Student: The target is 1,4-dihydroxy-2-naphthoyl-CoA hydrolase from Cyanobacteriota: MTYNRTIHFSDTDAAGVVYFAAFLSICHEAYENSLQVAGIDLKTFFTSSDIAIPIVHADIDFYQPLFCGDRIQINLTPTQLNETEFEIKYQVFNENNLDKLIAKATTKHVSINPKIRQRTSLSLSITQWLRSNQDDC

The starting minibinder is: SDELEARLRAALADAERFLEEHRELAVEFGDDPVRVEGVDPASGRRFRAEHDLRRDESSVREI

Computed backbone of the complex, before any changes:
């Protein structure tokens, strides 16, 4: 799954540089976009009282700075880890130089029933989303 | 503490804020800290910032 965007001024720190600030938020935009493309309604998905899918781990590596106005491409690879968990691996490139990795991240997501505070199986819509994205890597 | 350390701490704080909506579930069901790593482009030195969600504690170190 691929997501392209422009680095905005609001993404940058006080010096006008996106070294590390807002990076997880930018990755989450790519995740949200991939869910929408798969037909998942984001409001229902993120406001459900029966299922929550929190991020329980994040690992982010920065190699190159980004600046306001830069065009980036984010490659997103979700992988199911088990019945209740998946991870997403992100790779960030300059849109005009796909051979040079700017940053990478991994997030781990766990499906939870928040009413009983227990792990629950990934929904059919999520497992379908995982399958539609796994063959791209 | 240099400029890179300040930027790593800012990135860690941004990541922590992003997780805060579900923080109680992340603490209960996650064991690993939030981790951000970066390279100082001037020196090539590599640094790691970590935040322990359970203790609400952060650290930065060279690796």
């Amino acid at each position: 799954m691929t997501y392209n965007r422009t680095i905005h001024f609001s993404d940058t720190d006080a010096a006008g540089v996106v070294y590390f600030a807002a990076f997880l938020s930018i990755c989450h935009e790519a995740y949200e976009n991939s869910l929408q493309v798969a037909g998942i309604d984001l409001k229902t998905f993120f406001t459900s009282s029966d299922i929550a899918i929190p991020i329980v781990h994040a690992d982010i590596d920065f190699y190159q700075p980004l600046f306001c106005g830069d065009r980036i491409q984010i490659n997103l690879t979700p992988t199911q880890l088990n019945e209740t968990e998946f991870e997403i691996k992100y790779q960030v490139f300059n849109e005009n130089n796909l051979d040079k990795l700017i940053a990478k991240a991994t997030t781990k997501h766990v499906s939870i029933n928040p009413k009983i505070r227990q792990r629950t199986s990934l929904s059919l819509s999520i497992t379908q989303w995982l399958r539609s994205n796994q063959d791209d890597c | 503490s240099d400029e890179l350390e300040a930027r790593l701490r800012a990135a860690l704080a941004d990541a922590e804020r992003f997780l805060e909506e579900h923080r109680e579930l992340a603490v209960e069901f996650g064991d690993d800290p939030v981790r951000v790593e970066g390279v100082d482009p001037a020196s090539g030195r590599r640094f790691r910032a970590e935040h322990d969600l359970r203790r609400d504690e952060s650290s930065v170190r060279e690796i």

Tutor: Every structure here, and every gain, loss or tie, is a computational estimate rather than a measurement.

Student: The first candidate is E37S. The binder's Glu37, in strand 1, pairs its backbone with the target's Ile60 and Phe62 and lies near the like-charged Asp61. Is this variant predicted to bind worse?

Tutor: No, about equally, so the start remains the incumbent. Ser37 keeps the pairing and hydrogen-bonds to Asp61. Removing the charge repulsion apparently counts for little by itself.

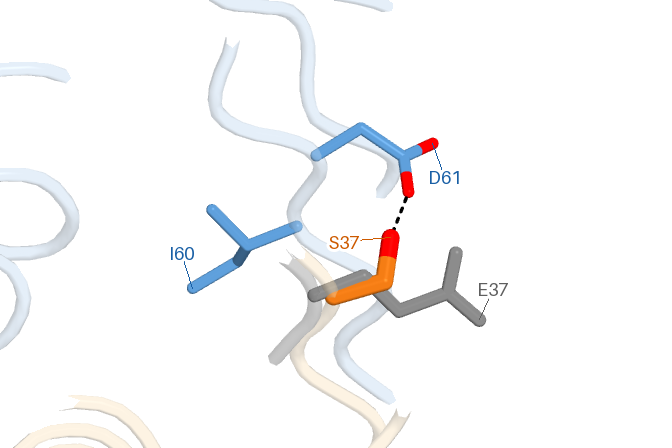
E37S beside target Ile60 and Asp61, with the old side chain gray, the new one orange and target residues blue. These views use one predicted model apiece and draw its polar contacts as dashes; the text follows the consensus of the predictions, so the two can differ.

Student: The binder's neighboring Gly38 only grazes target Phe20 and Phe62. True or false: G38A is predicted to bind less tightly than the incumbent.

Tutor: False; computed binding is roughly equal, and Gly38 stays. Ala38 rests against Phe62, and binder Val39 gains contacts with target Phe62 and Tyr63, without evident benefit.

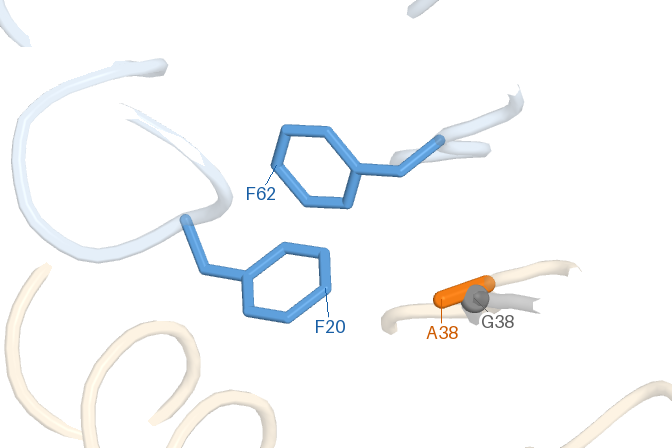
G38A with target Phe20 and Phe62.

Student: Phe29, in binder helix 2, lies against the target's Ile112, Arg117, Gln118 and Arg119. Would F29Y be expected to raise or lower binding?

Tutor: Lower it, most likely. No reliable bound arrangement emerges, so the reason is an inference: the added hydroxyl may lack room or a hydrogen-bond partner.

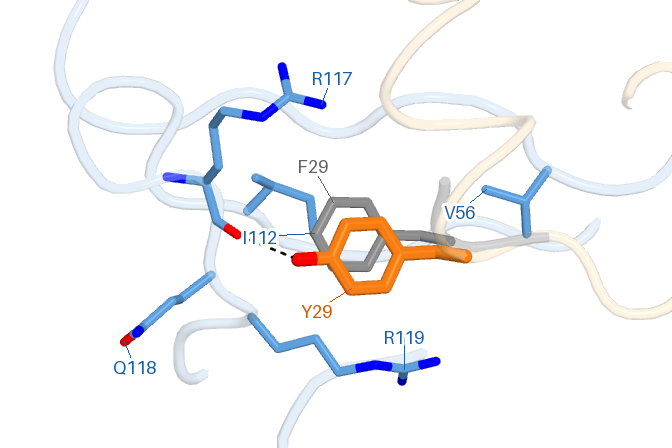
F29Y among target Val56, Ile112, Arg117, Gln118 and Arg119.

Student: Ala11, in binder helix 1, touches target Phe20. With A11M, does the modelled binder hold on any differently?

Tutor: Yes, it is predicted to lose hold. Its placement becomes uncertain, perhaps because methionine is too long for the space where the helix meets that ring.

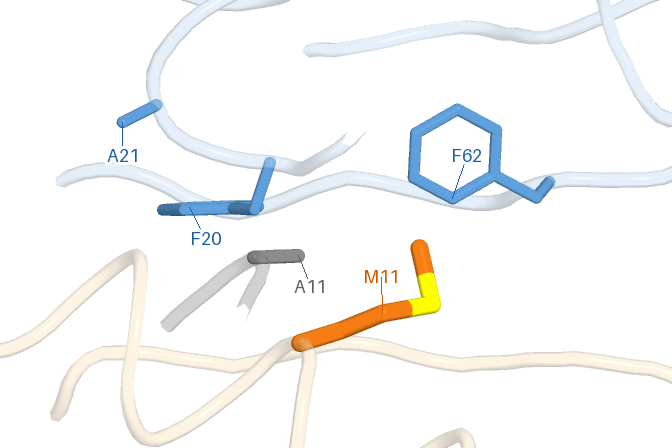
A11M with target Phe20, Ala21 and Phe62.

Student: Asp14, on the same helix, skims the target from Ala21 to Ser25. Does D14M weaken or strengthen the predicted association?

Tutor: It weakens it, leaving no dependable model of the complex. Aspartate's faint contacts don't explain why.

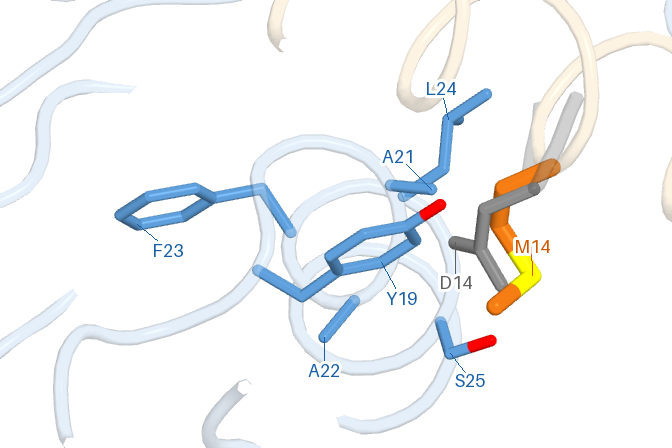
D14M beside the target stretch from Tyr19 to Ser25.

Student: Leu8, also in helix 1, leans on target Phe20. Is the binder predicted to bind better with L8V?

Tutor: Yes, better, and this becomes the incumbent. Val8 has no lasting target contact, but binder Arg7 now meets target Val17, binder Arg35 forms a salt bridge with target Asp61, and binder Val39 pairs backbones with target Phe62. The shorter side chain may let the rest settle closer.

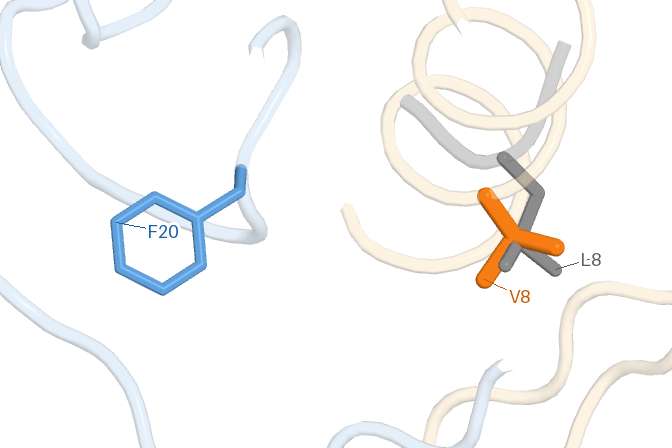
L8V with target Phe20.

Student: The binder's loop residue Asp32 rests on target His57. Is D32G going to bind worse in the predictions?

Tutor: Yes, worse. Gly32 only brushes target Val56 and His57, although binder Asp31 gains a salt bridge to target Lys108. Glycine probably gives up packing and loosens the loop, with too little in return in this setting.

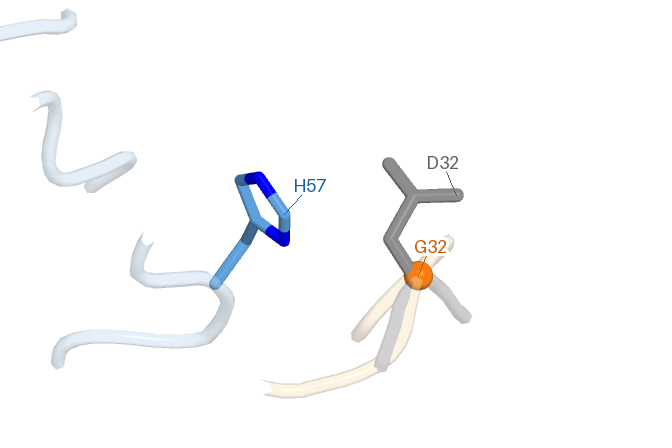
D32G with target His57.

Student: The next candidate combines D32G, P33I and E37S. Binder Asp32 touches target His57, to which Pro33, opening strand 1, makes a backbone hydrogen bond. Binder Glu37 pairs with target Ile60 and Phe62, near Asp61. True or false: this variant is predicted to bind less tightly than the incumbent.

Tutor: False; it is predicted to bind far more tightly, and all three swaps join L8V in the incumbent. Gly32 pairs its backbone with target Val56. Ile33 pairs with target Ala58 and lies against His57. Ser37 keeps its pairing and hydrogen-bonds to Asp61. Binder Phe29 and Asp31 gain hydrogen bonds too, though some contacts go, including Arg35's bridge to Asp61.

Proline has no backbone NH to donate, so replacing it may extend the strand pairing, with glycine supplying a useful bend. But P33I never appears alone, so the credit belongs to the combination, which includes swaps that were unfavorable or neutral separately.

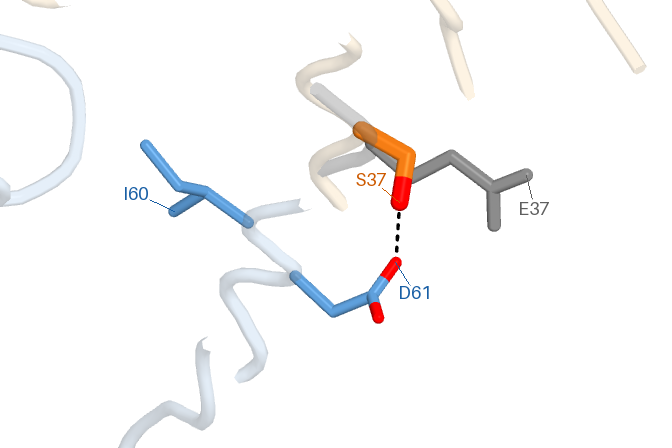
E37S with target Ile60 and Asp61.

Student: Binder Ala11 now touches both target Phe20 and Phe62. Relative to the incumbent, would A11G be expected to raise or lower binding?

Tutor: Lower it, most likely. Gly11 scarcely reaches target Tyr19, Phe20 and Ala21, though binder Val36 and Phe47 pick up Phe20. Glycine removes a packing methyl and tends to destabilize helices. Since methionine also fares worse, alanine seems to match the available space.

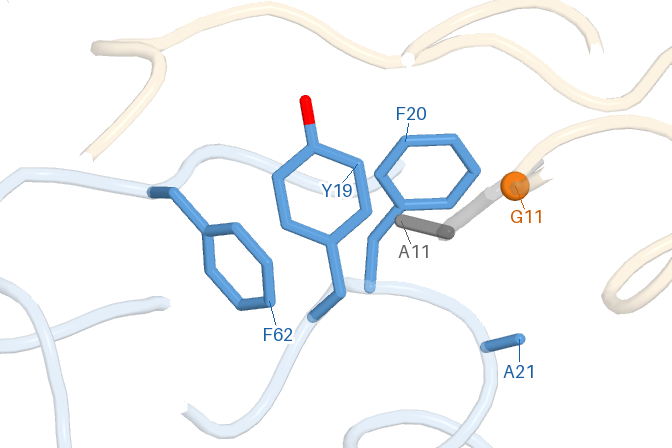
A11G with target Tyr19, Phe20, Ala21 and Phe62.

Student: Next come L4H, E28W and R35K together. Leu4, in binder helix 1, touches target Phe20, and Glu28, in helix 2, forms a salt bridge with target Arg117. Arg35, in strand 1, pairs with target Ala58 and Ile60 and bridges to Asp59. Does the modelled binder hold on any differently?

Tutor: Yes, its predicted hold is weaker. His4 still meets Phe20, but Trp28 finds no stable contact. Lys35 keeps the backbone pairing and touches Asp59 without a salt bridge. The lost bridges may outweigh a new one from binder Arg46 to target Asp61, though no single swap can be blamed.

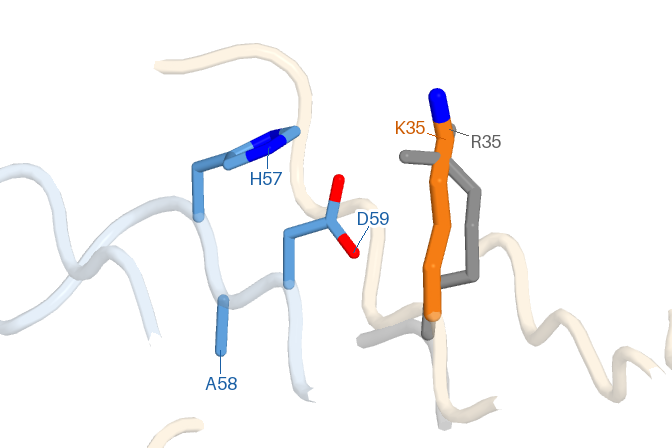
R35K with target His57, Ala58 and Asp59.

Student: Phe18, in binder helix 1, nestles among target Leu24, Ser25, His28 and Ile55. The binder's loop residue His22 touches target Pro54, and its strand residue Val34 grazes target Ala58. Do F18S, H22W and V34I together weaken or strengthen the computed association?

Tutor: They weaken it greatly, and the binder cannot be placed with confidence. Losing the well-surrounded phenyl ring is a plausible cause, but the two bulkier replacements could contribute.

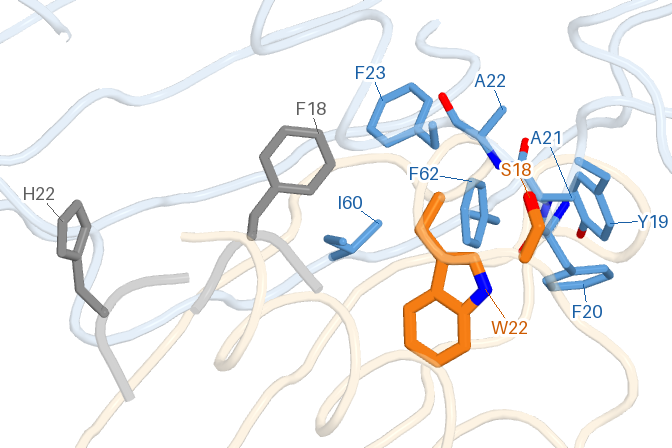
F18S and H22W overlaid on the incumbent's pose, with target Tyr19 to Phe23, Ile60 and Phe62.

Student: Glu24, in binder helix 2, forms a salt bridge with target Arg117. Is binding expected to be better with E24L?

Tutor: No, far worse, with no trustworthy bound structure. Leucine cannot complement arginine's positive charge, which suggests that the acid matters here.

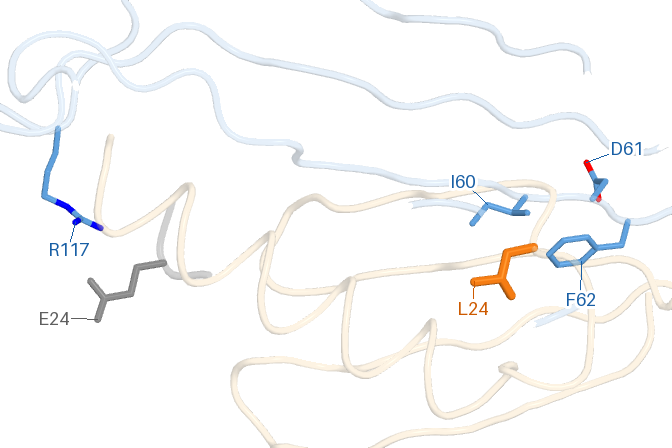
E24L overlaid on the incumbent's pose, with target Ile60, Asp61, Phe62 and Arg117.

Student: Back at binder Arg35, the backbone pairs with target Ala58 and Ile60 while the side chain lies along Asp59 and bridges to it. Is R35A predicted to bind worse?

Tutor: Yes, far worse, and its position on the target is unresolved. Alanine could in principle make the same backbone bonds, so the likely loss is arginine's charge and reach.

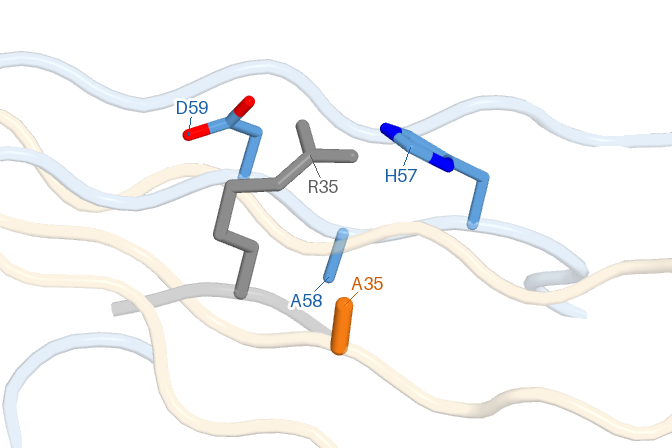
R35A overlaid on the incumbent's pose, with target His57, Ala58 and Asp59.

Student: Arg7, in binder helix 1, bridges to target Asp13 and rests against Phe20. True or false: R7M is predicted to bind less tightly than the incumbent.

Tutor: True, much less tightly, and no convincing complex is modelled. Methionine offers a long chain for packing but no charge, pointing to the salt bridge as the probable loss.

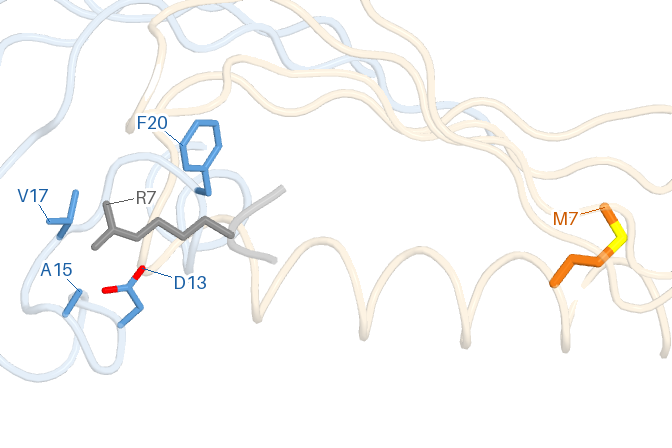
R7M overlaid on the incumbent's pose, with target Asp13, Ala15, Val17 and Phe20.

Student: Consider R7F, D31P and V34L together. Binder Arg7 engages target Asp13 and Phe20, the binder's loop residue Asp31 touches and hydrogen-bonds to target His57, and binder Val34 brushes target Ala58. Would these swaps be expected to raise or lower binding?

Tutor: Lower it sharply, most likely. There is no reliable pose to inspect. Phenylalanine removes the same charge as methionine, and proline may distort the loop, but the three effects cannot be separated.

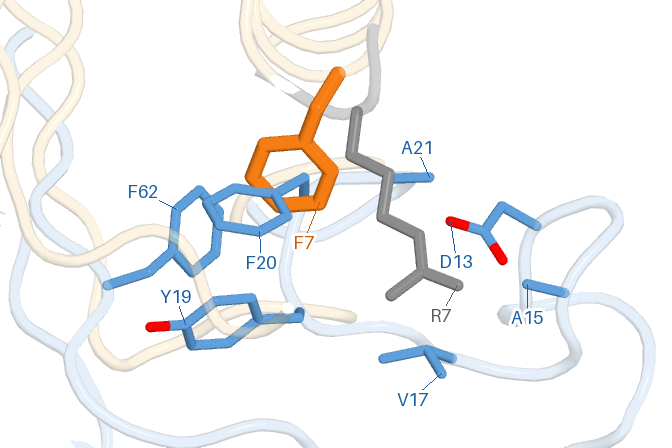
R7F overlaid on the incumbent's pose, with target residues including Asp13, Val17, Tyr19 and Phe20.

Student: The binder's Gly32 pairs its backbone with target Val56. If we swap in G32W, does the predicted hold change?

Tutor: Yes, it becomes far weaker. Trp32 makes no persistent contact, and packing is lost between binder Ile33 and target His57, binder Leu19 and target Val56, and binder Ala11 and target Phe62. Next to Ile33, the loop may need a shape that glycine adopts easily and tryptophan does not.

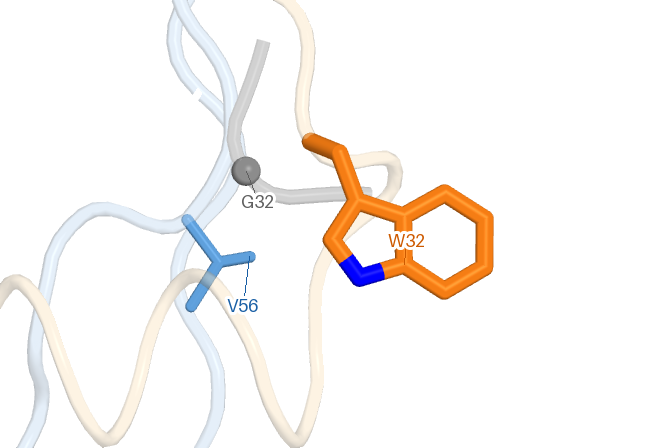
G32W with target Val56.

Student: Leu25, in binder helix 2, sits against target Pro54 and Ile112. Does L25S weaken or strengthen the predicted association?

Tutor: It does neither, so Leu25 stays. Ser25 still touches Pro54 and trades Ile112 for a hydrogen bond to target Arg117, while binder His22 gains contacts with target Ile55. The new interactions may offset the packing lost here and elsewhere.

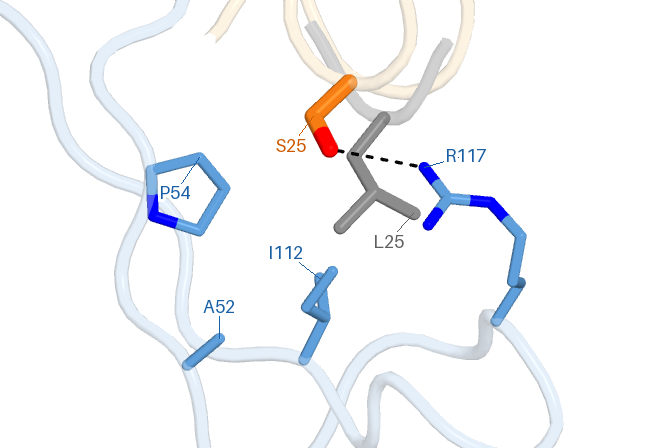
L25S with target Ala52, Pro54, Ile112 and Arg117.

Student: Binder Glu28 forms a salt bridge with target Arg117. Is the binder predicted to bind better with E28D?

Tutor: No, about the same, and the incumbent stands. Asp28 keeps the bridge, so either acid seems able to reach the flexible arginine.

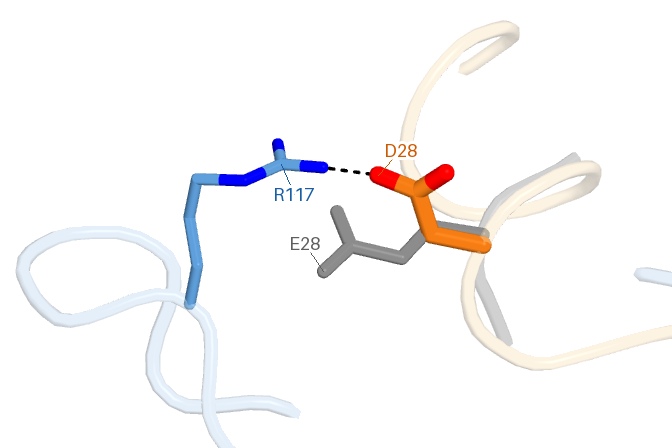
E28D with target Arg117.

Student: Which design ranks best overall?

Tutor: The one carrying L8V, D32G, P33I and E37S, which has a confidently modelled interface and is predicted to bind far better than the start: SDELEARVRAALADAERFLEEHRELAVEFGDGIVRVSGVDPASGRRFRAEHDLRRDESSVREI

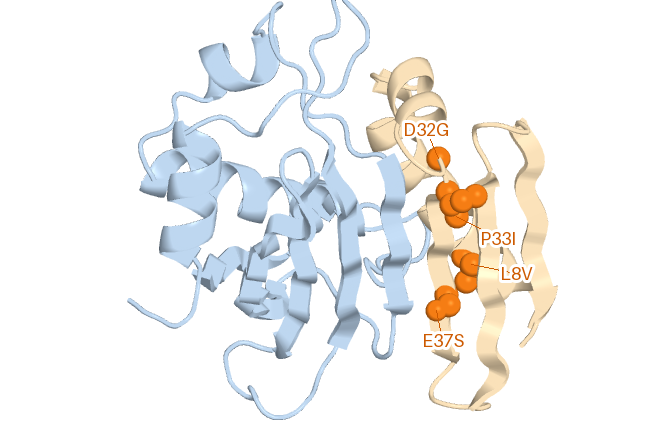
The whole complex, with the target pale blue, the binder pale orange and the side chains changed by L8V, D32G, P33I and E37S as orange spheres.

Student: What does this target want from a binder?

Tutor: The predictions favor a binder strand that pairs its backbone along the target from Val56 to Phe62. Gly32, Ile33 and Ser37 support that as a set, with Val36 supplying hydrophobic packing and Arg35 reaching target Asp59.

On binder helix 1, they favor a positive Arg7 facing target Asp13, valine over leucine at position 8, and a small Ala11 against target Phe20 and Phe62. The binder's aromatic Phe18 also looks worth keeping, although it is never changed alone. On helix 2, they favor acids facing target Arg117, especially Glu24, and an unsubstituted Phe29 ring against target Ile112 and the nearby loop. There is latitude for serine at binder position 25, aspartate at 28 and alanine at 38.

The predictions argue against removing the binder's charges at 7, 14, 24 or 35, enlarging or shrinking Ala11, and adding a hydroxyl to Phe29. At position 32 they disfavor bulky tryptophan, and they favor glycine only together with the accompanying strand swaps.